# A nanobody against ribosomal protein eS24

How does a protein grip a surface where a strand's backbone, the greasy side chains of a helix and a scatter of charges lie side by side? Covering nonpolar atoms pays, but every polar group stripped of its water needs a new partner. That was the problem posed by small ribosomal subunit protein eS24 from the TACK group of archaea.

The target sequence, possibly a single domain: MMLMQYQVKVLRDVENKVLNRRELILRIHHANTRTPTRAEVRELASSMFSAPQNLIVVRSLKTITGTNVTEAHVHIYRDEKTLEEVEPKHVKIRNFGKREEEKEEGKRAEKKGRK

The starting nanobody: QVQLVETGGGLVQPGGSLRLSCTASGFTSSLASMRWVRQAPGKGLEWLSGINFYRDSTTYADSVKGRFTISRDNAKNTLYLQMNSLQPDDTAVYFCAADTVRPLGPGEYLPEGEYWGQGTQVTVSS

Structure prediction before any mutation:
């Protein structure tokens, strides 16, 4: 089991219709365990909100000093095109690193993109 | 004890429709986020669509958007995938999966487990 037991409270859940994304603020209680990483928060959000990890961006993680509580600001997109257009490059790099392997898949993506 | 059972697969001609069902036992489907994933011959898993426990909101992969519709009947503990305009490249084993939560209070949850069905074959061919 890769997921740690984290208690999660949903502090905010807003659909941003202008940017076509879901915006969440999660309070994660991690007593007797380590502070969650961005990758772990994406996995947790993927599980809880039923979205693939490549559509989930952790905008910020802030651990409250002296506590075992981390507040995560998370964006969930409806499609990868919107994520690529809307999310700043530095946030995408912090979440996904360098761009994924793109050339070999680009022809198939171009085929799908004709709609 | 937890079990997901997919049904509704089969052989269909191009352009046809099928409705897949996934019946859950051992947990209440309203306390789970559920999804459909498929695996075409010789390929990896492709996430298709999901519906979450929190607000019942849905998501779709671009490859199926507009053709597939996910829904859930919590009274019957059953997840559905309505598939329209099927084409040969939709041929795959279709899996249902669930991620359960335990509610701890208003807005407060403990993620618990991940469960998968054994899959149902969908074949689209003349």

All structures and outcomes here were computed with a structural model, so they are plausible but untested. Numbering runs sequentially along each chain, without an antibody scheme. Every edit was to the binder, and each variant was built on and compared with the template, the best design up to that point.

## CDR3 and the tip of CDR2

We begin in CDR3, with histidine in place of Asp99 and tryptophan in place of Glu112. Predicted affinity fell. Asp99 had rested against target Ser47 and hydrogen-bonded to it, while Glu112 had no steady partner. The variant could not be placed reliably on the target, and either edit may have been responsible.

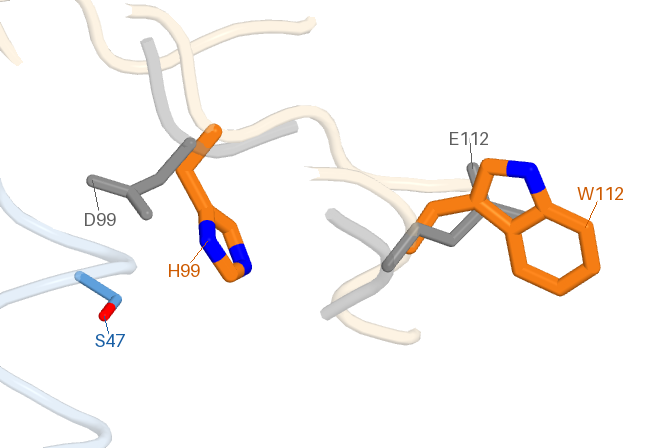
Histidine in place of Asp99 and tryptophan in place of Glu112, with target Ser47; old side chains are gray, new ones orange and target residues blue. Throughout, dashed lines are the polar contacts of just the one model drawn; the text goes by what most predictions agree on, which may be fewer bonds.

With tyrosine in place of Arg55, in CDR2, predicted affinity decreased sharply. The arginine had lain against target Asp13, forming a salt bridge with its side chain and a hydrogen bond to its backbone. A neutral ring cannot replace that charge pairing, which probably explains why the model found no convincing arrangement.

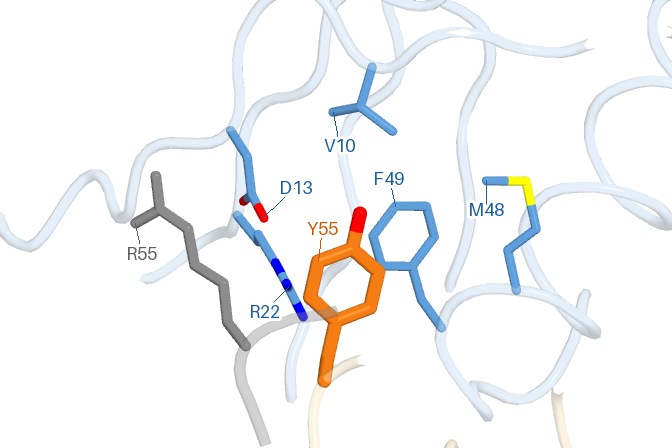
Tyrosine in place of Arg55, with target Val10, Asp13, Arg22, Met48 and Phe49.

Next came aspartate in place of Gly107, in CDR3. The modelled interface improved, and this became the template. Both residues made the same backbone hydrogen bond with target Val10. Elsewhere, binder Arg55 no longer sat close to the like charge of target Arg22, a possible but indirect source of the gain.

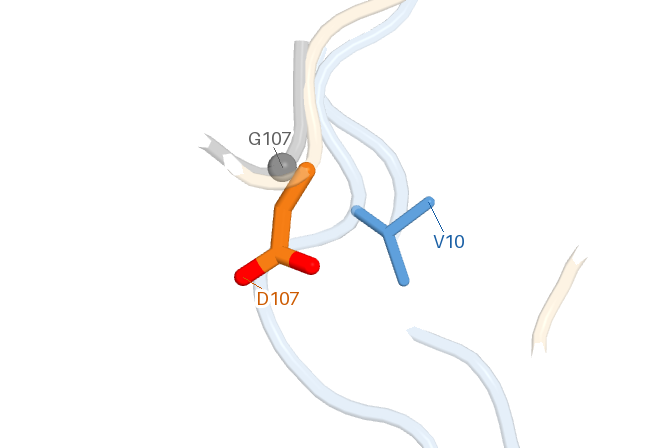
Aspartate in place of Gly107, with target Val10.

Asparagine in place of Tyr109 made the nanobody much less likely to bind, by the model. This CDR3 tyrosine had linked strand and helix, its backbone pairing with target Val8 while it leaned on target Met48. No dependable pose remained, perhaps because a small amide cannot cover methionine as a ring does.

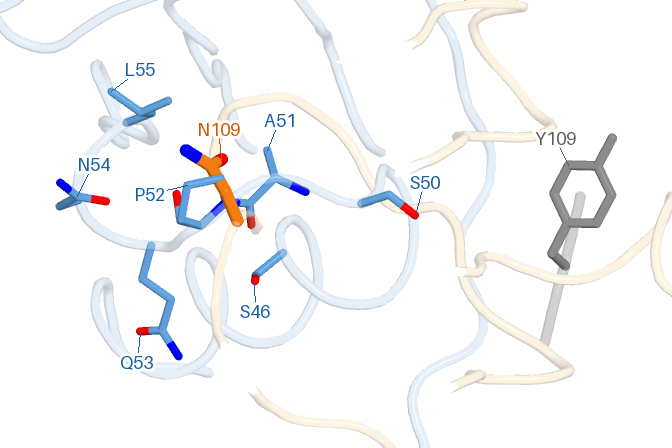
Asparagine in place of Tyr109, overlaid on the template's pose, with target Ser50, Ala51 and Pro52 among the residues drawn.

With tryptophan in place of Pro106, predicted affinity fell steeply. The proline's backbone had hydrogen-bonded to target Lys9, and the variant had no settled position. Proline restricts backbone motion, so a bulky, more flexible replacement may have disturbed the shape of CDR3.

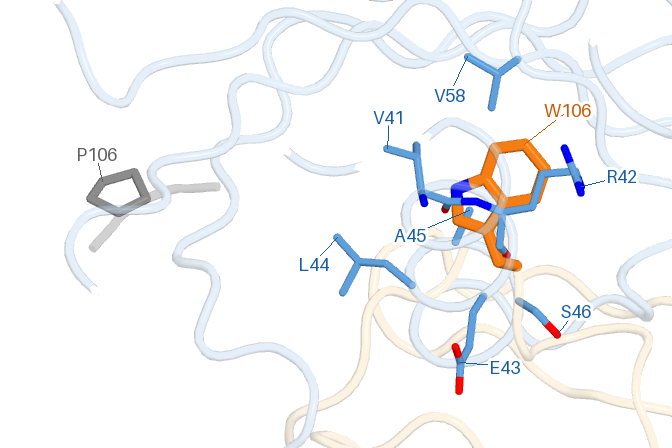
Tryptophan in place of Pro106, overlaid on the template's pose, with target Val41 through Ser46 and Val58.

## CDR2 and the flank of CDR3

The next variant carried asparagine in place of Asp56, in CDR2. Predicted affinity rose, and the edit was kept. It removed a negative charge with little change in shape, but neither residue touched the target consistently, so the contacts do not explain the gain.

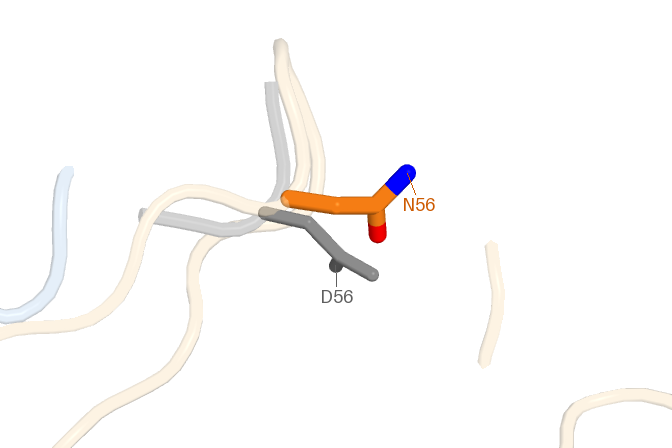
Asparagine in place of Asp56, with no target residue near enough to draw.

Lysine in place of both Tyr54 and Glu108 made the modelled interface deteriorate. In CDR2, Tyr54 had lain against target Val10, Asp13 and Phe49; lysine kept the valine contact and formed a salt bridge with the aspartate, but lost the phenylalanine. In CDR3, position 108 still touched target Lys9, now with a like charge. Nearby binder residues gained contacts, although binder Leu110 left target Gln7. Lost aromatic packing or the charge reversal could have outweighed the gains.

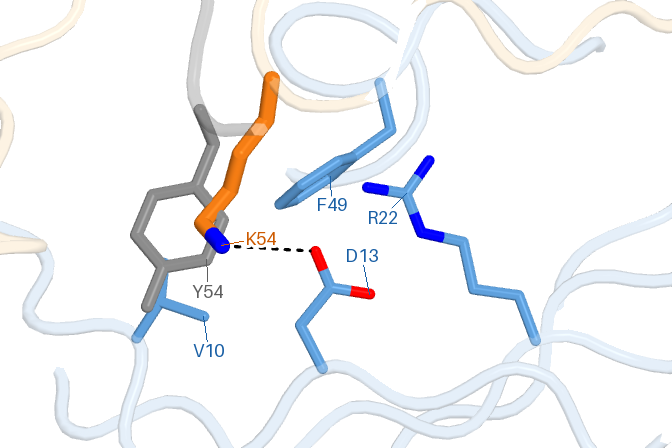
Lysine in place of Tyr54, with target Val10, Asp13, Arg22 and Phe49.

Then came aspartate in place of Glu114, late in CDR3, and predicted affinity decreased. Neither acid had a steady partner, and binder Tyr54 actually gained a backbone hydrogen bond to target Arg22. The contacts leave this result unexplained.

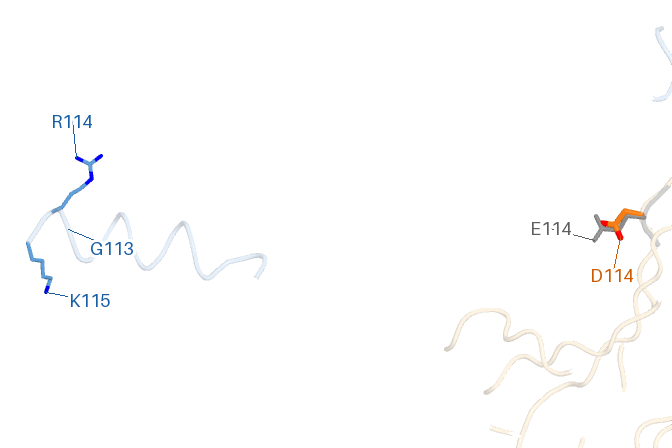
Aspartate in place of Glu114, with target Gly113, Arg114 and Lys115.

With tryptophan in place of Ser57, in CDR2, predicted affinity fell. Serine had hydrogen-bonded to target Arg22. The indole instead spread across target Arg21, Arg22, Ile76 and Arg78. In such an arginine-rich patch, one well-placed hydroxyl was apparently worth more than broad contact.

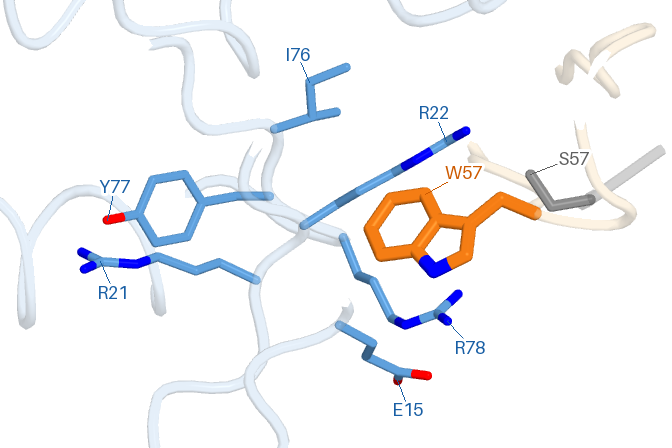
Tryptophan in place of Ser57, with target Glu15, Arg21, Arg22, Ile76, Tyr77 and Arg78.

## CDR1 alongside CDR3

Leucine in place of Arg35, in CDR1, made the modelled interface deteriorate badly. The arginine had no lasting contact with the target, yet the variant could not be positioned with confidence. Arg35 may support the nanobody's own loops, though the contacts cannot tell us.

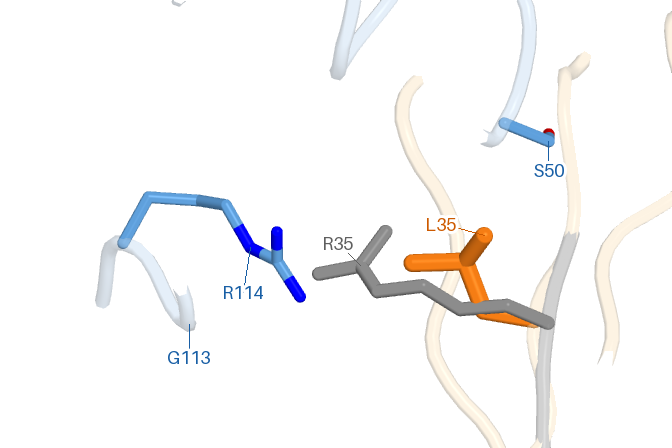
Leucine in place of Arg35, overlaid on the template's pose, with target Ser50, Gly113 and Arg114.

Another variant combined asparagine in place of Ser33 with glycine in place of Asp107. Predicted affinity decreased greatly. Ser33, in CDR1, had hydrogen-bonded to the backbone of target Met48, and Asp107 to that of target Val10; now no reliable pose emerged. Glycine undid an earlier gain, and the longer asparagine may also have fitted poorly against the helix.

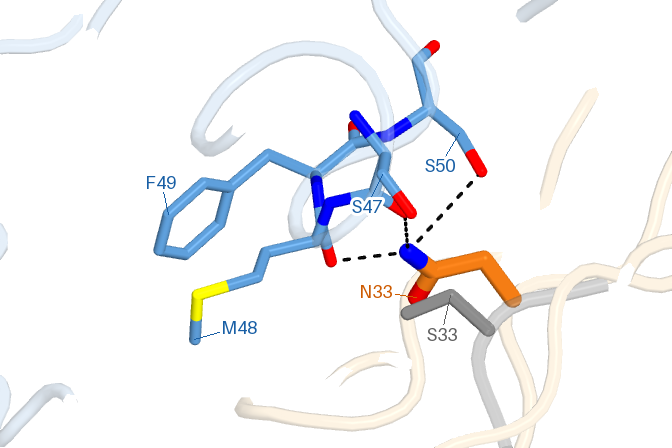
Asparagine in place of Ser33, with target Ser47, Met48, Phe49 and Ser50.

With phenylalanine in place of both Ser29 and Val101, predicted affinity increased, and the pair entered the template. Position 29, in CDR1, had no steady target contact before or after. In CDR3, Phe101 reached target Ser47 and Met48, which valine had not. Binder Tyr54 also gained contact with that methionine, while binder Pro111 moved from target Leu44 and Met48 to target Leu3. A ring covering the helix is an attractive explanation, but neither edit was tried alone.

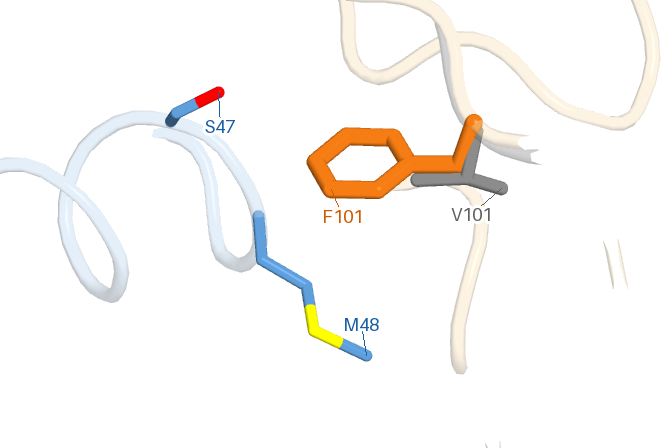
Phenylalanine in place of Val101, with target Ser47 and Met48.

Aspartate in place of Arg35, together with lysine in place of Asp107, made binding far less likely, by the model. In this template Arg35 lay near the like charge of target Lys115, so an acid might have seemed helpful, and Asp107 still paired with the backbone of target Val10. The variant found no stable placement. The two reversals cannot be separated, although both variants lacking Arg35 fared very poorly.

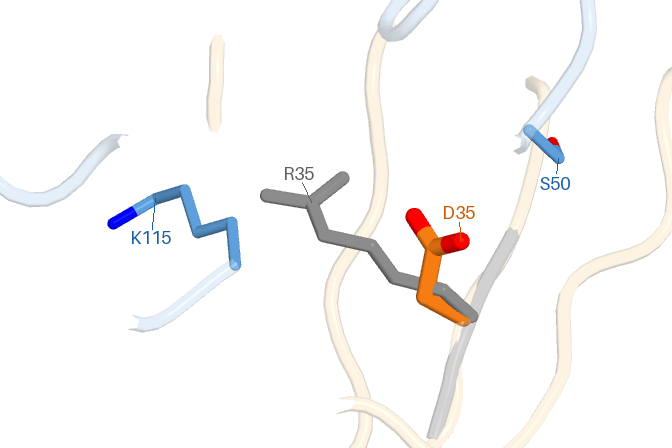
Aspartate in place of Arg35, overlaid on the template's pose, with target Ser50 and Lys115.

## Around the target's helix and strand

Threonine in place of Asp99, with aspartate in place of Glu114, left predicted affinity about level, and the template stood. Threonine still touched target Ser47 but lost the hydrogen bond. The shorter acid gave up a salt bridge that Glu114 had by now formed with target Lys115. Either these bonds mattered little or opposing effects cancelled.

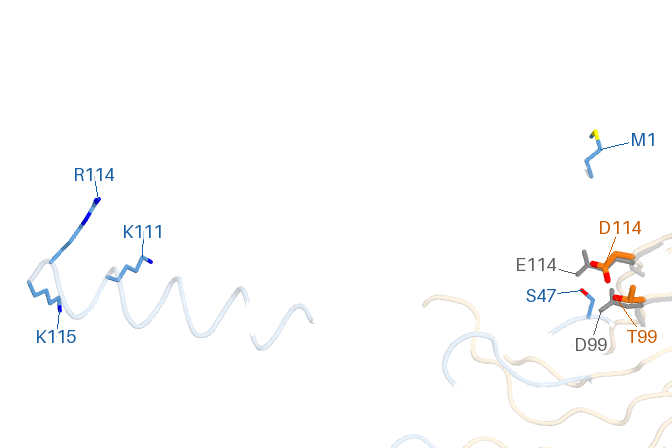
Threonine in place of Asp99 and aspartate in place of Glu114, with target Met1, Ser47, Lys111, Arg114 and Lys115.

Threonine in place of Asp99 appeared again, now with serine in place of Asn52. The modelled interface improved, and both were carried forward. In CDR2, Asn52 had touched target Phe49 and hydrogen-bonded to its backbone. Serine kept the packing, bonded to the backbone of target Met48 instead, and used its own backbone to bond to target Ser50. Thr99 rested on target Ser47, and binder Ser33 gained packing against target Met48. The smaller serine may have let the loops settle closer, though it was never tested alone.

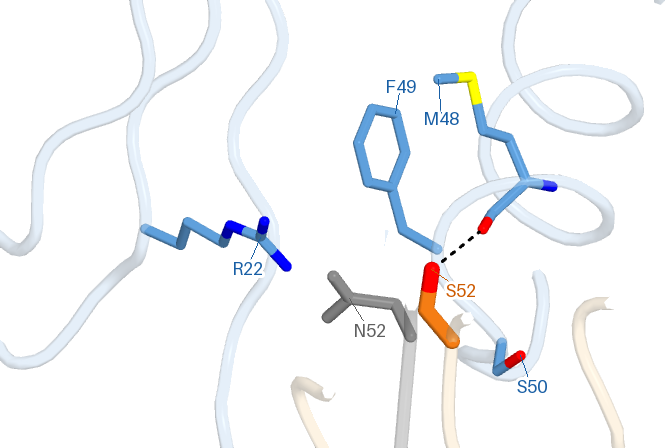
Serine in place of Asn52, with target Arg22, Met48, Phe49 and Ser50.

With asparagine in place of Gly50, at the start of CDR2, predicted affinity fell sharply. Glycine had only grazed target Ser50, whereas asparagine pressed against it and hydrogen-bonded to its backbone. But binder Ser52 lost its bond to that serine, and binder Ser33 and Trp47 lost packing against target Met48 and Ala51, respectively. The added side chain probably wedged the surfaces apart.

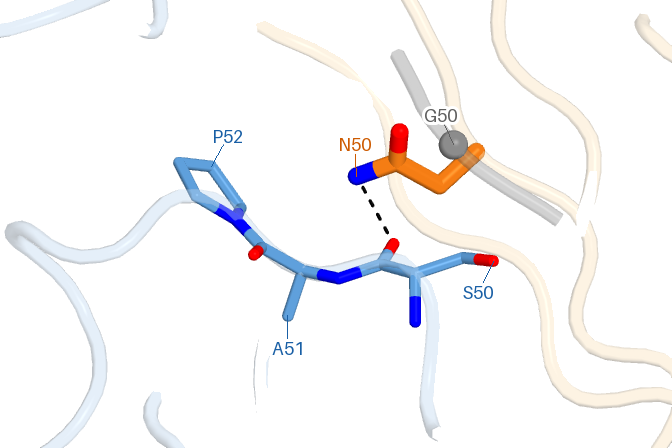
Asparagine in place of Gly50, with target Ser50, Ala51 and Pro52.

Back in CDR3, a variant had phenylalanine in place of Leu104 and threonine in place of Tyr109. The modelled interface deteriorated severely. Position 104 still touched target Gln7, and threonine kept the backbone pairing with target Val8 but lost target Met48. Some CDR1 and CDR2 contacts also went, and a new salt bridge from binder Asp107 to target Lys9 did not compensate. As with asparagine at 109, the missing ring is suspect, although Phe104 may have contributed.

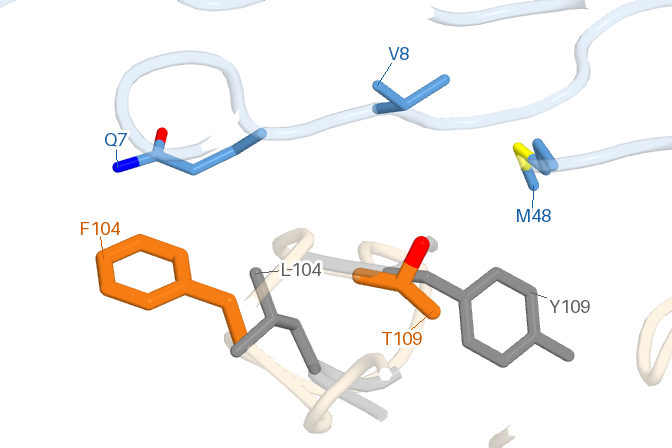
Threonine in place of Tyr109 and phenylalanine in place of Leu104, with target Gln7, Val8 and Met48.

With isoleucine in place of Leu110 and arginine in place of Glu114, predicted affinity was essentially unchanged, and neither edit was kept. Isoleucine touched target Gln7 as leucine had. Glu114 had sat near the like charge of target Glu110; arginine instead reached target Leu3 and formed a salt bridge with target Glu43. Binder Trp116 lost its contact with target Glu110, perhaps offsetting any benefit.

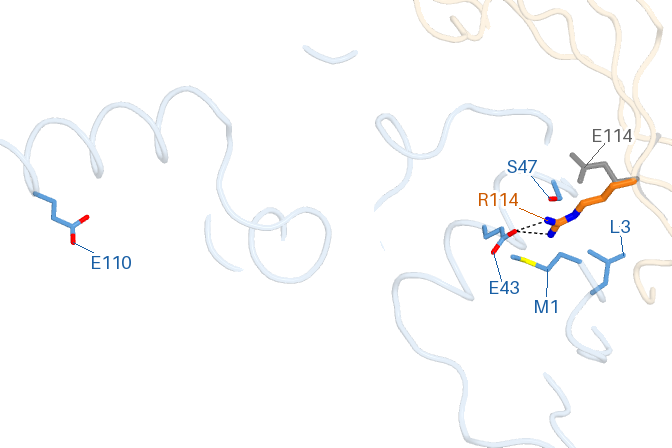
Arginine in place of Glu114, with target Met1, Leu3, Glu43, Ser47 and Glu110.

## The interface as a whole

The best design differed from the start by carrying Phe29, Ser52, Asn56, Thr99, Phe101 and Asp107. Its predicted affinity was far higher, and its interface was modelled with confidence.

Its sequence: QVQLVETGGGLVQPGGSLRLSCTASGFTFSLASMRWVRQAPGKGLEWLSGISFYRNSTTYADSVKGRFTISRDNAKNTLYLQMNSLQPDDTAVYFCAATTFRPLGPDEYLPEGEYWGQGTQVTVSS

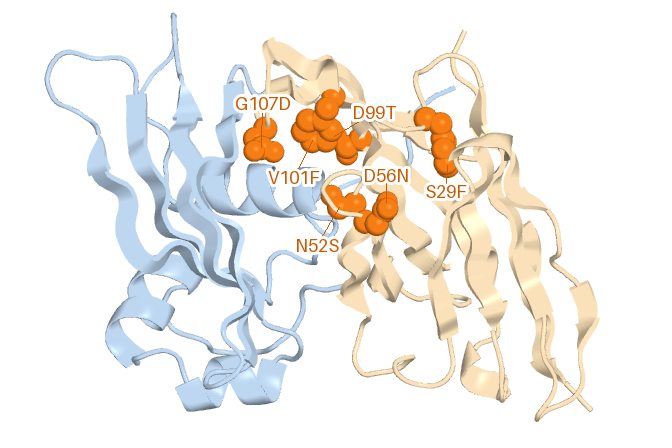
The final complex, with the target pale blue, the binder pale orange and side chains that differ from the start as orange spheres.

So what does this target want? The predictions favored aromatic cover for target Met48, supplied by binder Phe53, Tyr54, Phe101 and Tyr109. Where that helix ends, around target Phe49 and Ser50, they favored small binder residues: hydrogen-bonding serines at 33 and 52, and glycine at 50. Along the strand, binder Asp107 and Tyr109 paired with the backbone of target Val10 and Val8, with proline preferred at binder position 106.

Around that core, the model favored binder Arg55 against target Asp13, a small hydroxyl at binder position 57 for target Arg22, and a neutral amide at binder position 56. It argued against bulk at binder positions 50, 57 and 106, against trading interface rings for polar side chains, and against replacing binder Arg35 merely because it seemed idle. An added hydrogen bond or salt bridge brought no predicted gain in several variants that also gave up existing packing.